Replacements in a minibinder against the endoribonuclease YbeY

The target was YbeY from Desulfomonile tiedjei, modelled with this sequence: MEILINNRQKRIEIDLQELQKKTERILEDLGCNADTVVSIAVVDNPEMAELNFQYRGKEGPTNVLSFSQREGEIQSAHPHLLGDIVISADRAADDAQALNYTNDEMVLYLLIHGILHLVGYEHQEPSQAFTMEQMVEEIFRKFYPSLPE

The binder began as this 65-residue design: QDFIPPENLERLASQLGFYNYLKKRNPELTVLSIGRRVEMEGLEEITRLVYNLSDGEKIEVVLRV

Folding the sequences together gives this model.
Amino acid sequence: MEILINNRQKRIEIDLQELQKKTERILEDLGCNADTVVSIAVVDNPEMAELNFQYRGKEGPTNVLSFSQREGEIQSAHPHLLGDIVISADRAADDAQALNYTNDEMVLYLLIHGILHLVGYEHQEPSQAFTMEQMVEEIFRKFYPSLPE
Amino acid sequence: QDFIPPENLERLASQLGFYNYLKKRNPELTVLSIGRRVEMEGLEEITRLVYNLSDGEKIEVVLRV
Repeated sequence: MEILINNRQKRIEIDLQELQKKTERILEDLGCNADTVVSIAVVDNPEMAELNFQYRGKEGPTNVLSFSQREGEIQSAHPHLLGDIVISADRAADDAQALNYTNDEMVLYLLIHGILHLVGYEHQEPSQAFTMEQMVEEIFRKFYPSLPE
Repeated sequence: QDFIPPENLERLASQLGFYNYLKKRNPELTVLSIGRRVEMEGLEEITRLVYNLSDGEKIEVVLRV
């Protein structure tokens, strides 16, 4: 697997090796093969706000954006190339403080949400037992089993 | 409906690691379009990027929140 991680912010400390390792485990558990490629960018609110405005026409930052090939309509010869996940560290830190989570826990939560879009989880509606949000929580609990819901 | 102006397509895509990954392996890669489409039943706008590879292959990505 190629997990391309770009940390472009200074608000929180990111352990890039642990983030890569957790991402690989999640992708493997979801049935992705060794040829899988995903890009993860951790950005600040100014950069996220620009992306959110330019791509969605929405003002201000959001917490996560995903650019998913598997949710597109064009069948590609490269289905192992999943796409991008962009996370705002500022929003992650603010949300973590508000909800009494650590920064690492909140970043993982947002990452799992982005990964589920990249693997096309919502397009498997007839075959799935969990909603998207329930699946995020199930995967999150594998890393942090003692946290309250 | 709303499109990102063509002169901005490459610059905007270059903020994304996936574009940079593809461009490094396909130096002639271009961004064909960035646009929004209204879903029929939900009237929801979905942003799409389409990359054109040198061999004529296309890669489409869809923006989700």

The site spanned a target helix bearing Glu50, Gln54 and Tyr55, strands bearing Phe67 and Asp84, and the loop from Gln69 to Leu81. The binder laid two helices and a sheet against it, pairing its last strand with the target backbone at Ser66 and Ser68. All structures and binding effects described here were computed, and none was measured. Each trial was compared with the baseline, the best design up to that point.

The first trial changed binder leucine 22 to asparagine, and predicted affinity decreased sharply. The leucine, in the second helix, had only grazed target Leu81, yet the variant could not be placed reliably. So light a contact hardly explains the loss; the leucine may also have supported the binder's own fold.

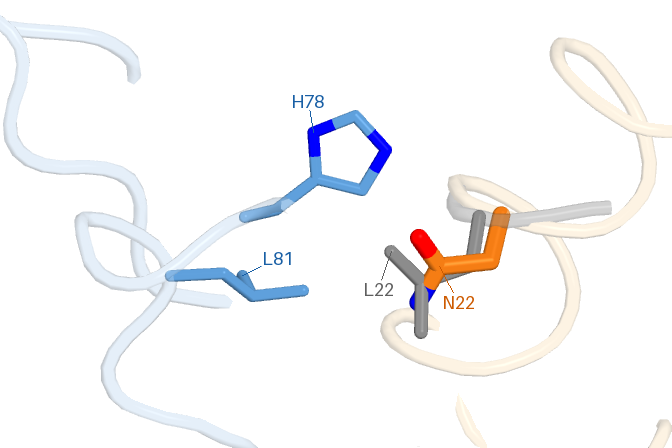
Leucine 22 to asparagine near target His78 and Leu81, with the old side chain gray, the new one orange and target residues blue. Throughout, dashed lines are the polar contacts of just the one model drawn; the description keeps to bonds found in a majority of the models.

Binder leucine 16 to threonine, together with threonine 47 to tryptophan, was computed to be unfavorable. From the loop between the helices, Leu16 had packed against target Phe67 and Asp84. Threonine hydrogen-bonded to Asp84 but no longer reached Phe67, while Trp47, in the second strand, kept the old contacts with target Tyr55. The lost nonpolar packing was a plausible cause, though the replacements were not separated.

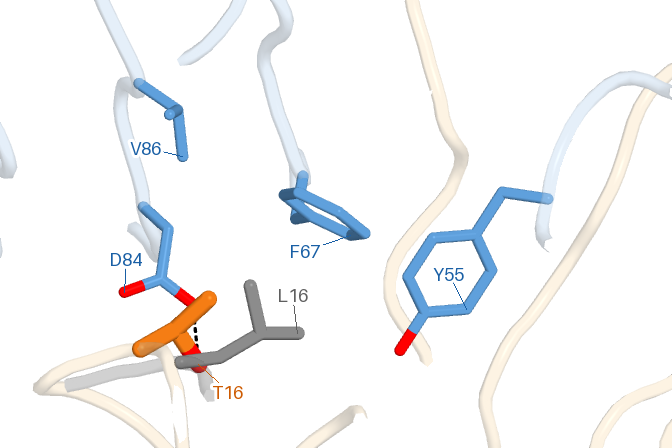
Leucine 16 to threonine, with target Tyr55, Phe67, Asp84 and Val86.

With binder valine 61 changed to proline, predicted affinity decreased greatly. Valine had rested against target Phe67, Ser68 and Gln69, whereas proline touched only Phe67. Proline lacks an amide hydrogen and restricts the backbone, so it probably suited this pairing strand poorly.

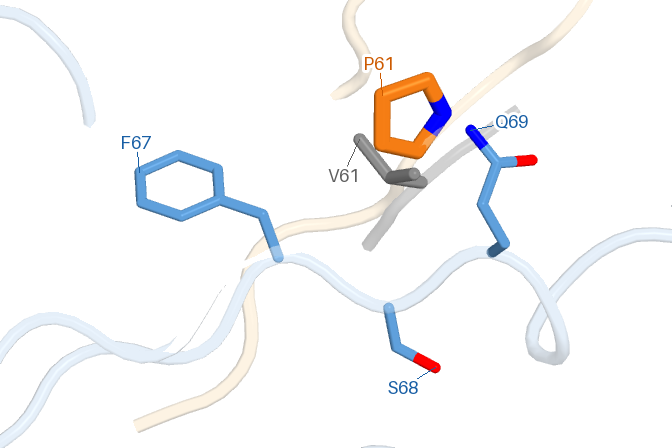
Valine 61 to proline beside target Phe67, Ser68 and Gln69.

Changing binder phenylalanine 18 to asparagine decreased predicted affinity. In the second helix, the ring had packed on target Leu81 and Gly83. Asparagine kept the backbone bond to target Asp84 and added hydrogen bonds to Gln69 and the Gly83 backbone, but lost Leu81. The polar bonds apparently did not repay the loss of a large hydrophobic group.

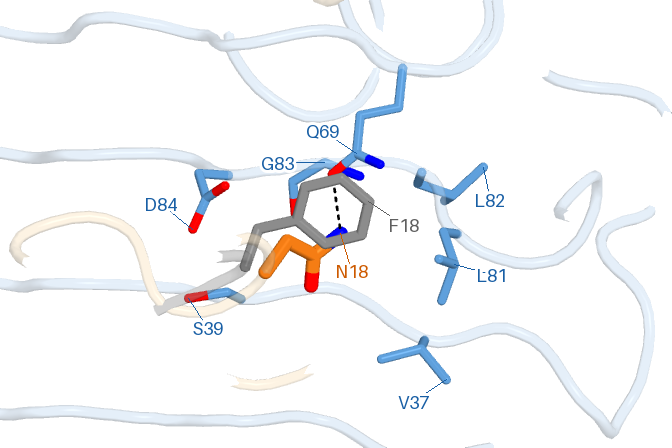
Phenylalanine 18 to asparagine among target Gln69, Leu81, Gly83 and Asp84.

The replacement of binder leucine 63 with threonine was computed to be unfavorable. Leucine had reached from the last strand to target Tyr55, Arg56, Leu65 and Phe67. Threonine retained only the aromatic partners, suggesting that it was too short and polar to fill this pocket.

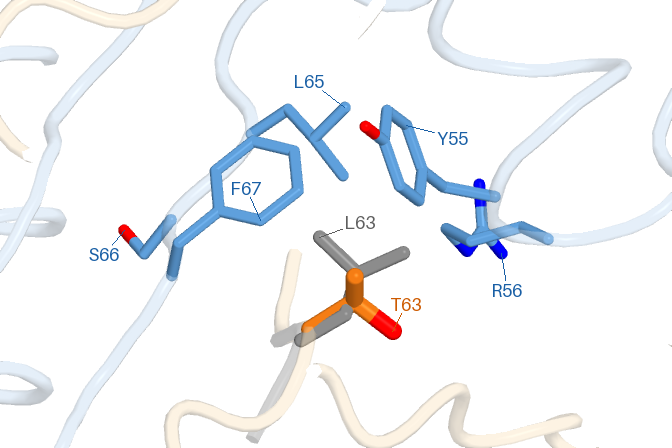
Leucine 63 to threonine, with target Tyr55, Arg56, Leu65 and Phe67.

Binder leucine 16 to alanine produced a large decrease in predicted affinity. Alanine still touched target Asp84 but, like threonine, missed Phe67. Made alone, this replacement supported the inference that position 16 needed enough nonpolar length to reach that ring.

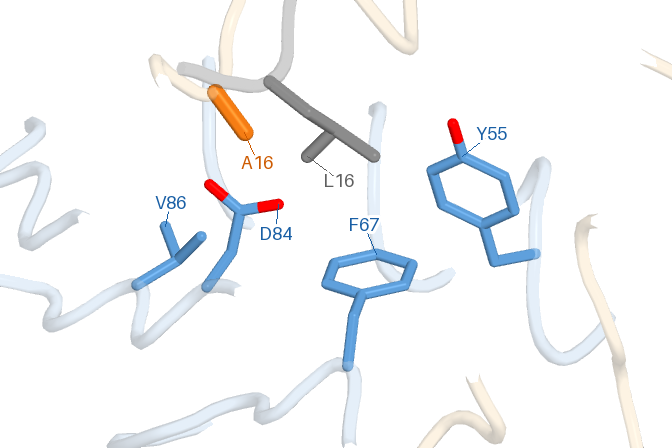
Leucine 16 to alanine, with target Tyr55, Phe67, Asp84 and Val86.

A trial combining binder phenylalanine 18 to tyrosine with leucine 63 to phenylalanine was computed to be strongly unfavorable. No dependable binding mode emerged. Both replacements enlarged side chains already packed against the target, near Leu81 and Leu65 respectively, so crowding was possible, but neither could be singled out.

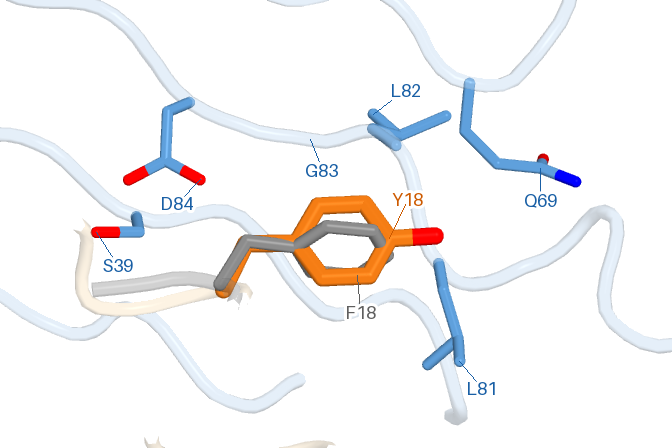
Phenylalanine 18 to tyrosine among target Ser39, Gln69, Leu81 and Asp84.

Predicted affinity decreased steeply when binder phenylalanine 18 became aspartate. The model settled on no reliable complex. Aspartate removed the ring, as asparagine had, and would also put a negative charge beside target Asp84, which may explain why it fared worse.

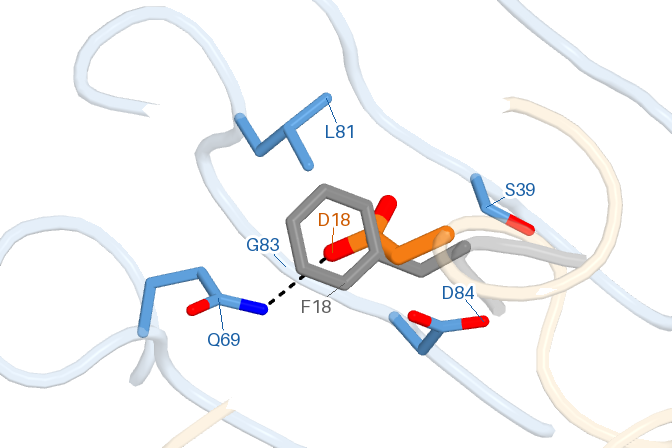
Phenylalanine 18 to aspartate near target Leu81, Gly83 and Asp84.

Binder leucine 22 to glutamate and glutamate 60 to proline, made together, were computed to be highly unfavorable. The variant's placement was uncertain. Glu60, in the last strand, had packed on target Gly72 and Ile74 and hydrogen-bonded to the backbone of Glu73 and Ile74. Proline could have disrupted that arrangement, although a polar residue at 22 had already been costly by itself.

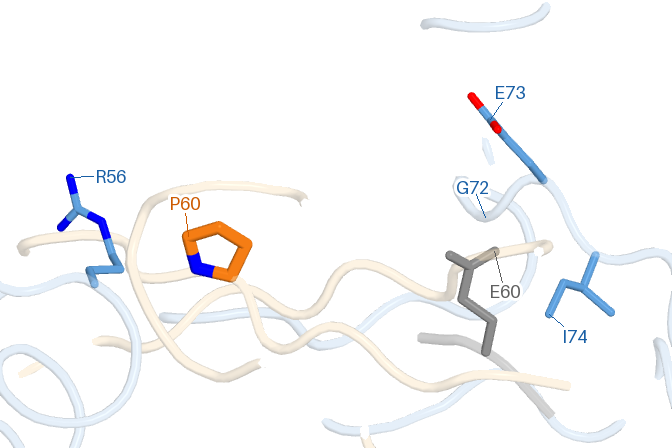
Glutamate 60 to proline, laid onto the earlier design's pose, with target Gly72, Glu73 and Ile74.

Binder valine 65 to methionine left predicted affinity essentially unchanged, and the baseline stayed. This terminal residue kept its packing on target Arg56 and its backbone bonds to His113 and His117, while methionine also reached target Thr62. Bonds made through the backbone would be expected to tolerate a different side chain.

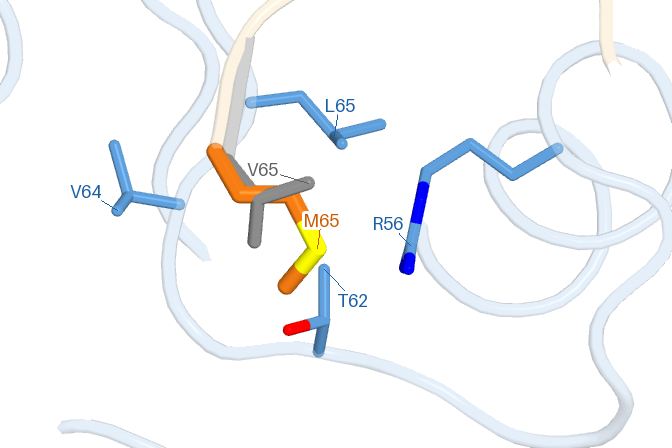
Valine 65 to methionine near target Arg56, Thr62, Val64 and Leu65.

Pairing binder phenylalanine 18 to asparagine with valine 61 to lysine decreased predicted affinity severely. There was no trustworthy pose to inspect. Asn18 alone had been less damaging, which suggested an added cost from putting a charge where valine had met target Phe67.

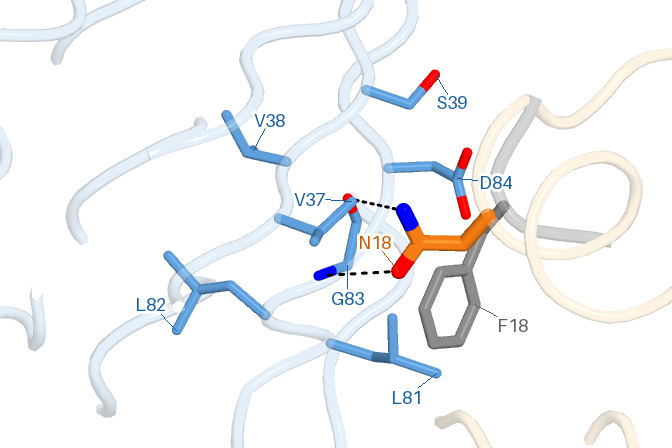
Phenylalanine 18 to asparagine, with target Val37, Ser39, Leu81 and Asp84.

Changing binder leucine 12 to glutamate increased predicted affinity, and this variant became the baseline. Like leucine, the glutamate in the first helix packed on target Gln54 and bonded through its backbone to Tyr55. It also approached the like charge of target Glu50, so its own contacts did not explain the gain. Elsewhere, binder Tyr21 picked up target His80 and Leu81, and binder Leu22 met His78, while binder Phe18 left Leu81 and Gly83, suggesting a small shift in seating.

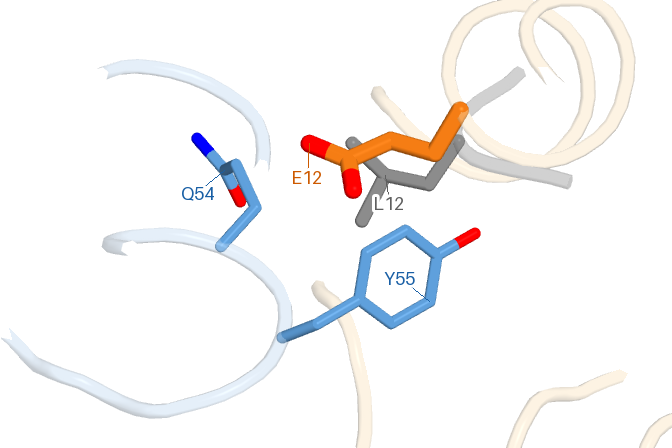
Leucine 12 to glutamate beside target Gln54 and Tyr55.

Binder glutamine 15 to leucine, with glutamate 45 to asparagine, was computed to be very unfavorable. The pair gave no credible complex. Gln15, in the first helix, had packed on target Leu51 and made a backbone bond to Arg8; Glu45, in the second strand, had formed a salt bridge with target Lys58. Losing either polar side chain could have mattered.

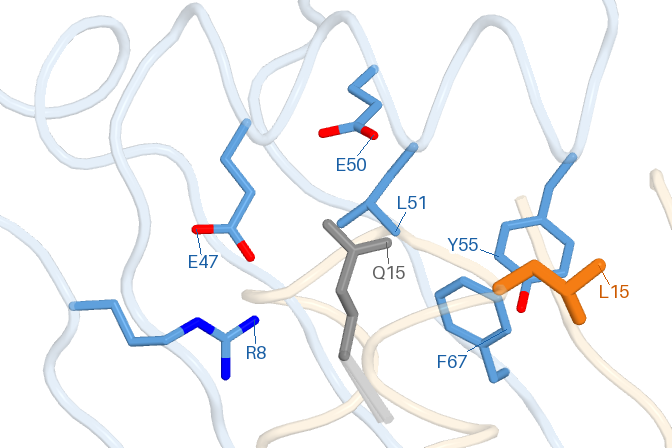
Glutamine 15 to leucine, laid onto the earlier design's pose, with target Arg8, Glu47, Glu50 and Leu51.

Binder glutamine 15 to lysine, with glutamate 57 to isoleucine, was computed to be favorable, and both were carried forward. Lysine preserved the contacts with target Arg8 and Leu51 and formed a salt bridge to Glu50, as binder Arg11 lost its own. In the last strand, isoleucine packed on target Ala77, which glutamate had only brushed. Both made chemical sense, but the gain could not be apportioned.

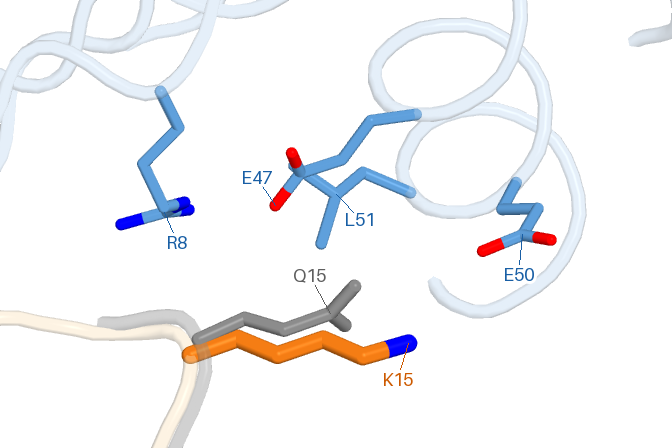
Glutamine 15 to lysine, with target Arg8, Glu47, Glu50 and Leu51.

Predicted affinity was about the same after binder tyrosine 21 to leucine and glutamate 41 to glutamine, and neither was kept. In the second helix, leucine retained target Leu4 but gave up Val37 and Leu81. Gln41, in the first strand, kept the hydrogen bond to target His123 and removed a like-charge approach to Glu71. The effects may have cancelled, or both may have been small.

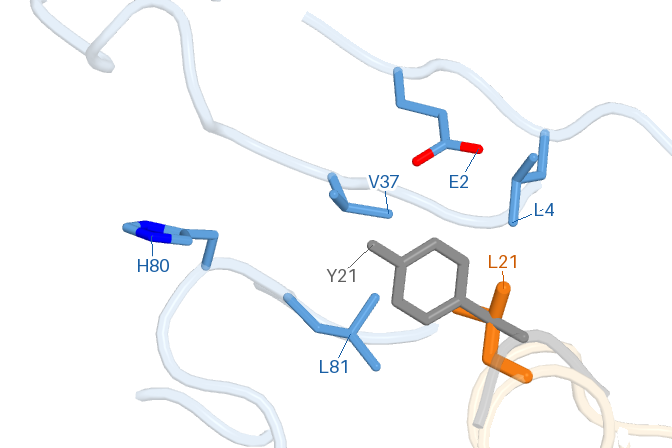
Tyrosine 21 to leucine near target Glu2, Leu4, Val37 and Leu81.

Returning binder glutamate 12 to leucine decreased predicted affinity substantially. Leucine actually packed on target Gln54 and Tyr55, which glutamate only skimmed in this baseline, but binder Phe3 lost its contacts with both. More local packing was evidently not enough, and the position may have influenced how the binder's N-terminal segment sat.

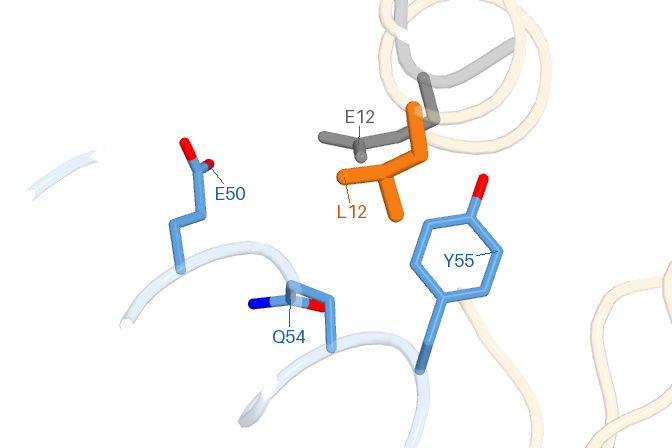
Glutamate 12 to leucine, with target Glu50, Gln54 and Tyr55.

Binder valine 61 to lysine, now on its own, was computed to be strongly unfavorable. Lysine kept target Phe67, touched Ser68 and hydrogen-bonded to the backbone of Leu81 and Leu82, while binder Phe18 lost its packing on target Asp84. Accommodating a long, charged side chain in place of a compact strand residue probably cost more than those bonds returned.

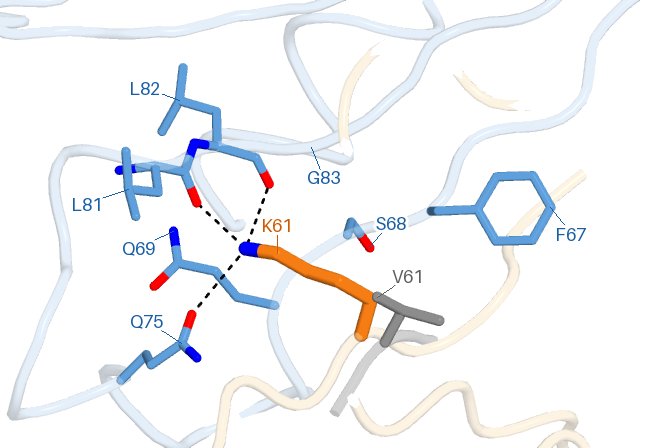
Valine 61 to lysine, with target Phe67, Ser68, Leu81 and Leu82.

When binder glutamate 12 became arginine, predicted affinity decreased by a wide margin. Arginine packed on target Gln54 and made a backbone bond to Tyr55, but binder Phe3 and Ile4 lost contacts there. Since both leucine and arginine fared worse, the negative charge may have helped within the binder, perhaps by balancing Arg11 and Lys15 in the same helix.

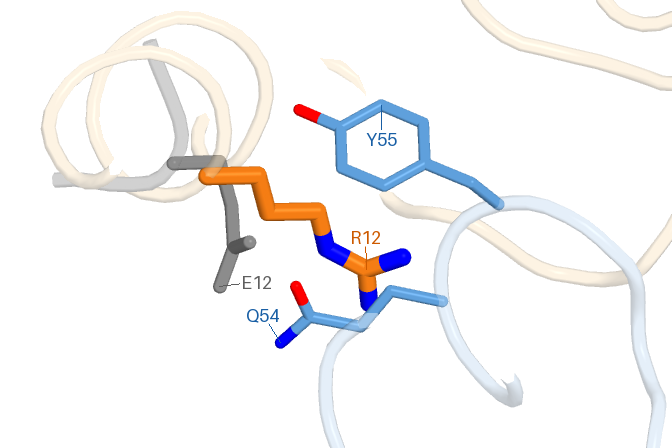
Glutamate 12 to arginine beside target Gln54 and Tyr55.

Shortening binder isoleucine 59 to valine increased predicted affinity, giving a new baseline. Both side chains packed from the last strand onto target Gln69, so the local contact offered no explanation. Farther away, binder Asn8 gained a hydrogen bond to target Gln54, and binder Glu12 and Leu16 packed on Tyr55. Binder Phe3 lost its contacts here too, which argued against their being essential.

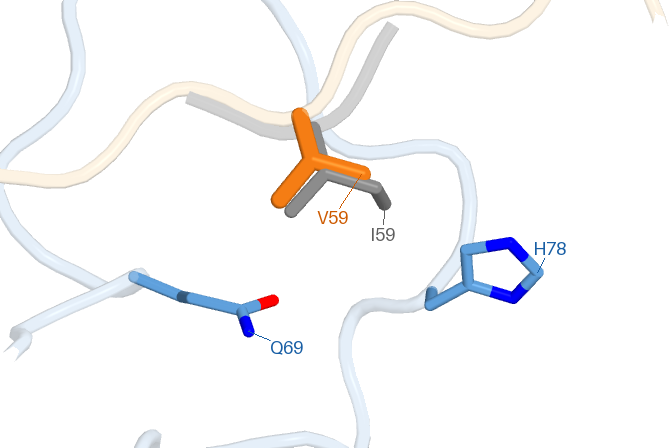
Isoleucine 59 to valine near target Gln69 and His78.

That variant was the best overall, with a confidently modelled interface and much higher predicted affinity than the start. It carried Glu12, Lys15, Ile57 and Val59, and its sequence was: QDFIPPENLEREASKLGFYNYLKKRNPELTVLSIGRRVEMEGLEEITRLVYNLSDGIKVEVVLRV

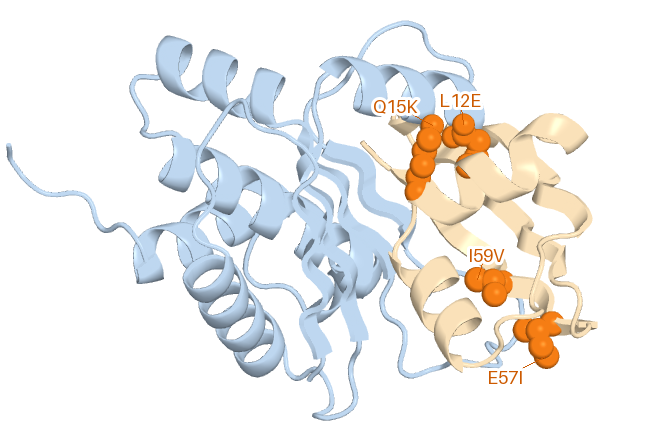
The final complex, with the target pale blue, the binder pale orange and side chains that differ from the start as orange spheres.

The predictions favored a binder that covered target Tyr55 and Phe67 with fitted nonpolar side chains while pairing a strand with target Ser66 and Ser68. On the binder, that meant leucine at 16 and 63 and a compact valine at 61. Toward the target's Gln69, Leu81 and Asp84, they favored phenylalanine at binder position 18 and leucine at 22. Shortening these side chains or making them polar or charged was unfavorable wherever tested alone, even when new hydrogen bonds formed. Proline in the pairing strand was also disfavored.

Around that core, the predictions favored glutamate at binder position 12 over leucine or arginine, and valine at 59 over isoleucine, for reasons the contacts left open. Lys15 and Ile57 were supported only as a pair, and in the final model Lys15 retained target Leu51 and Arg8 but not the Glu50 salt bridge. Binder position 65, held to target His113 and His117 through its backbone, accepted either valine or methionine.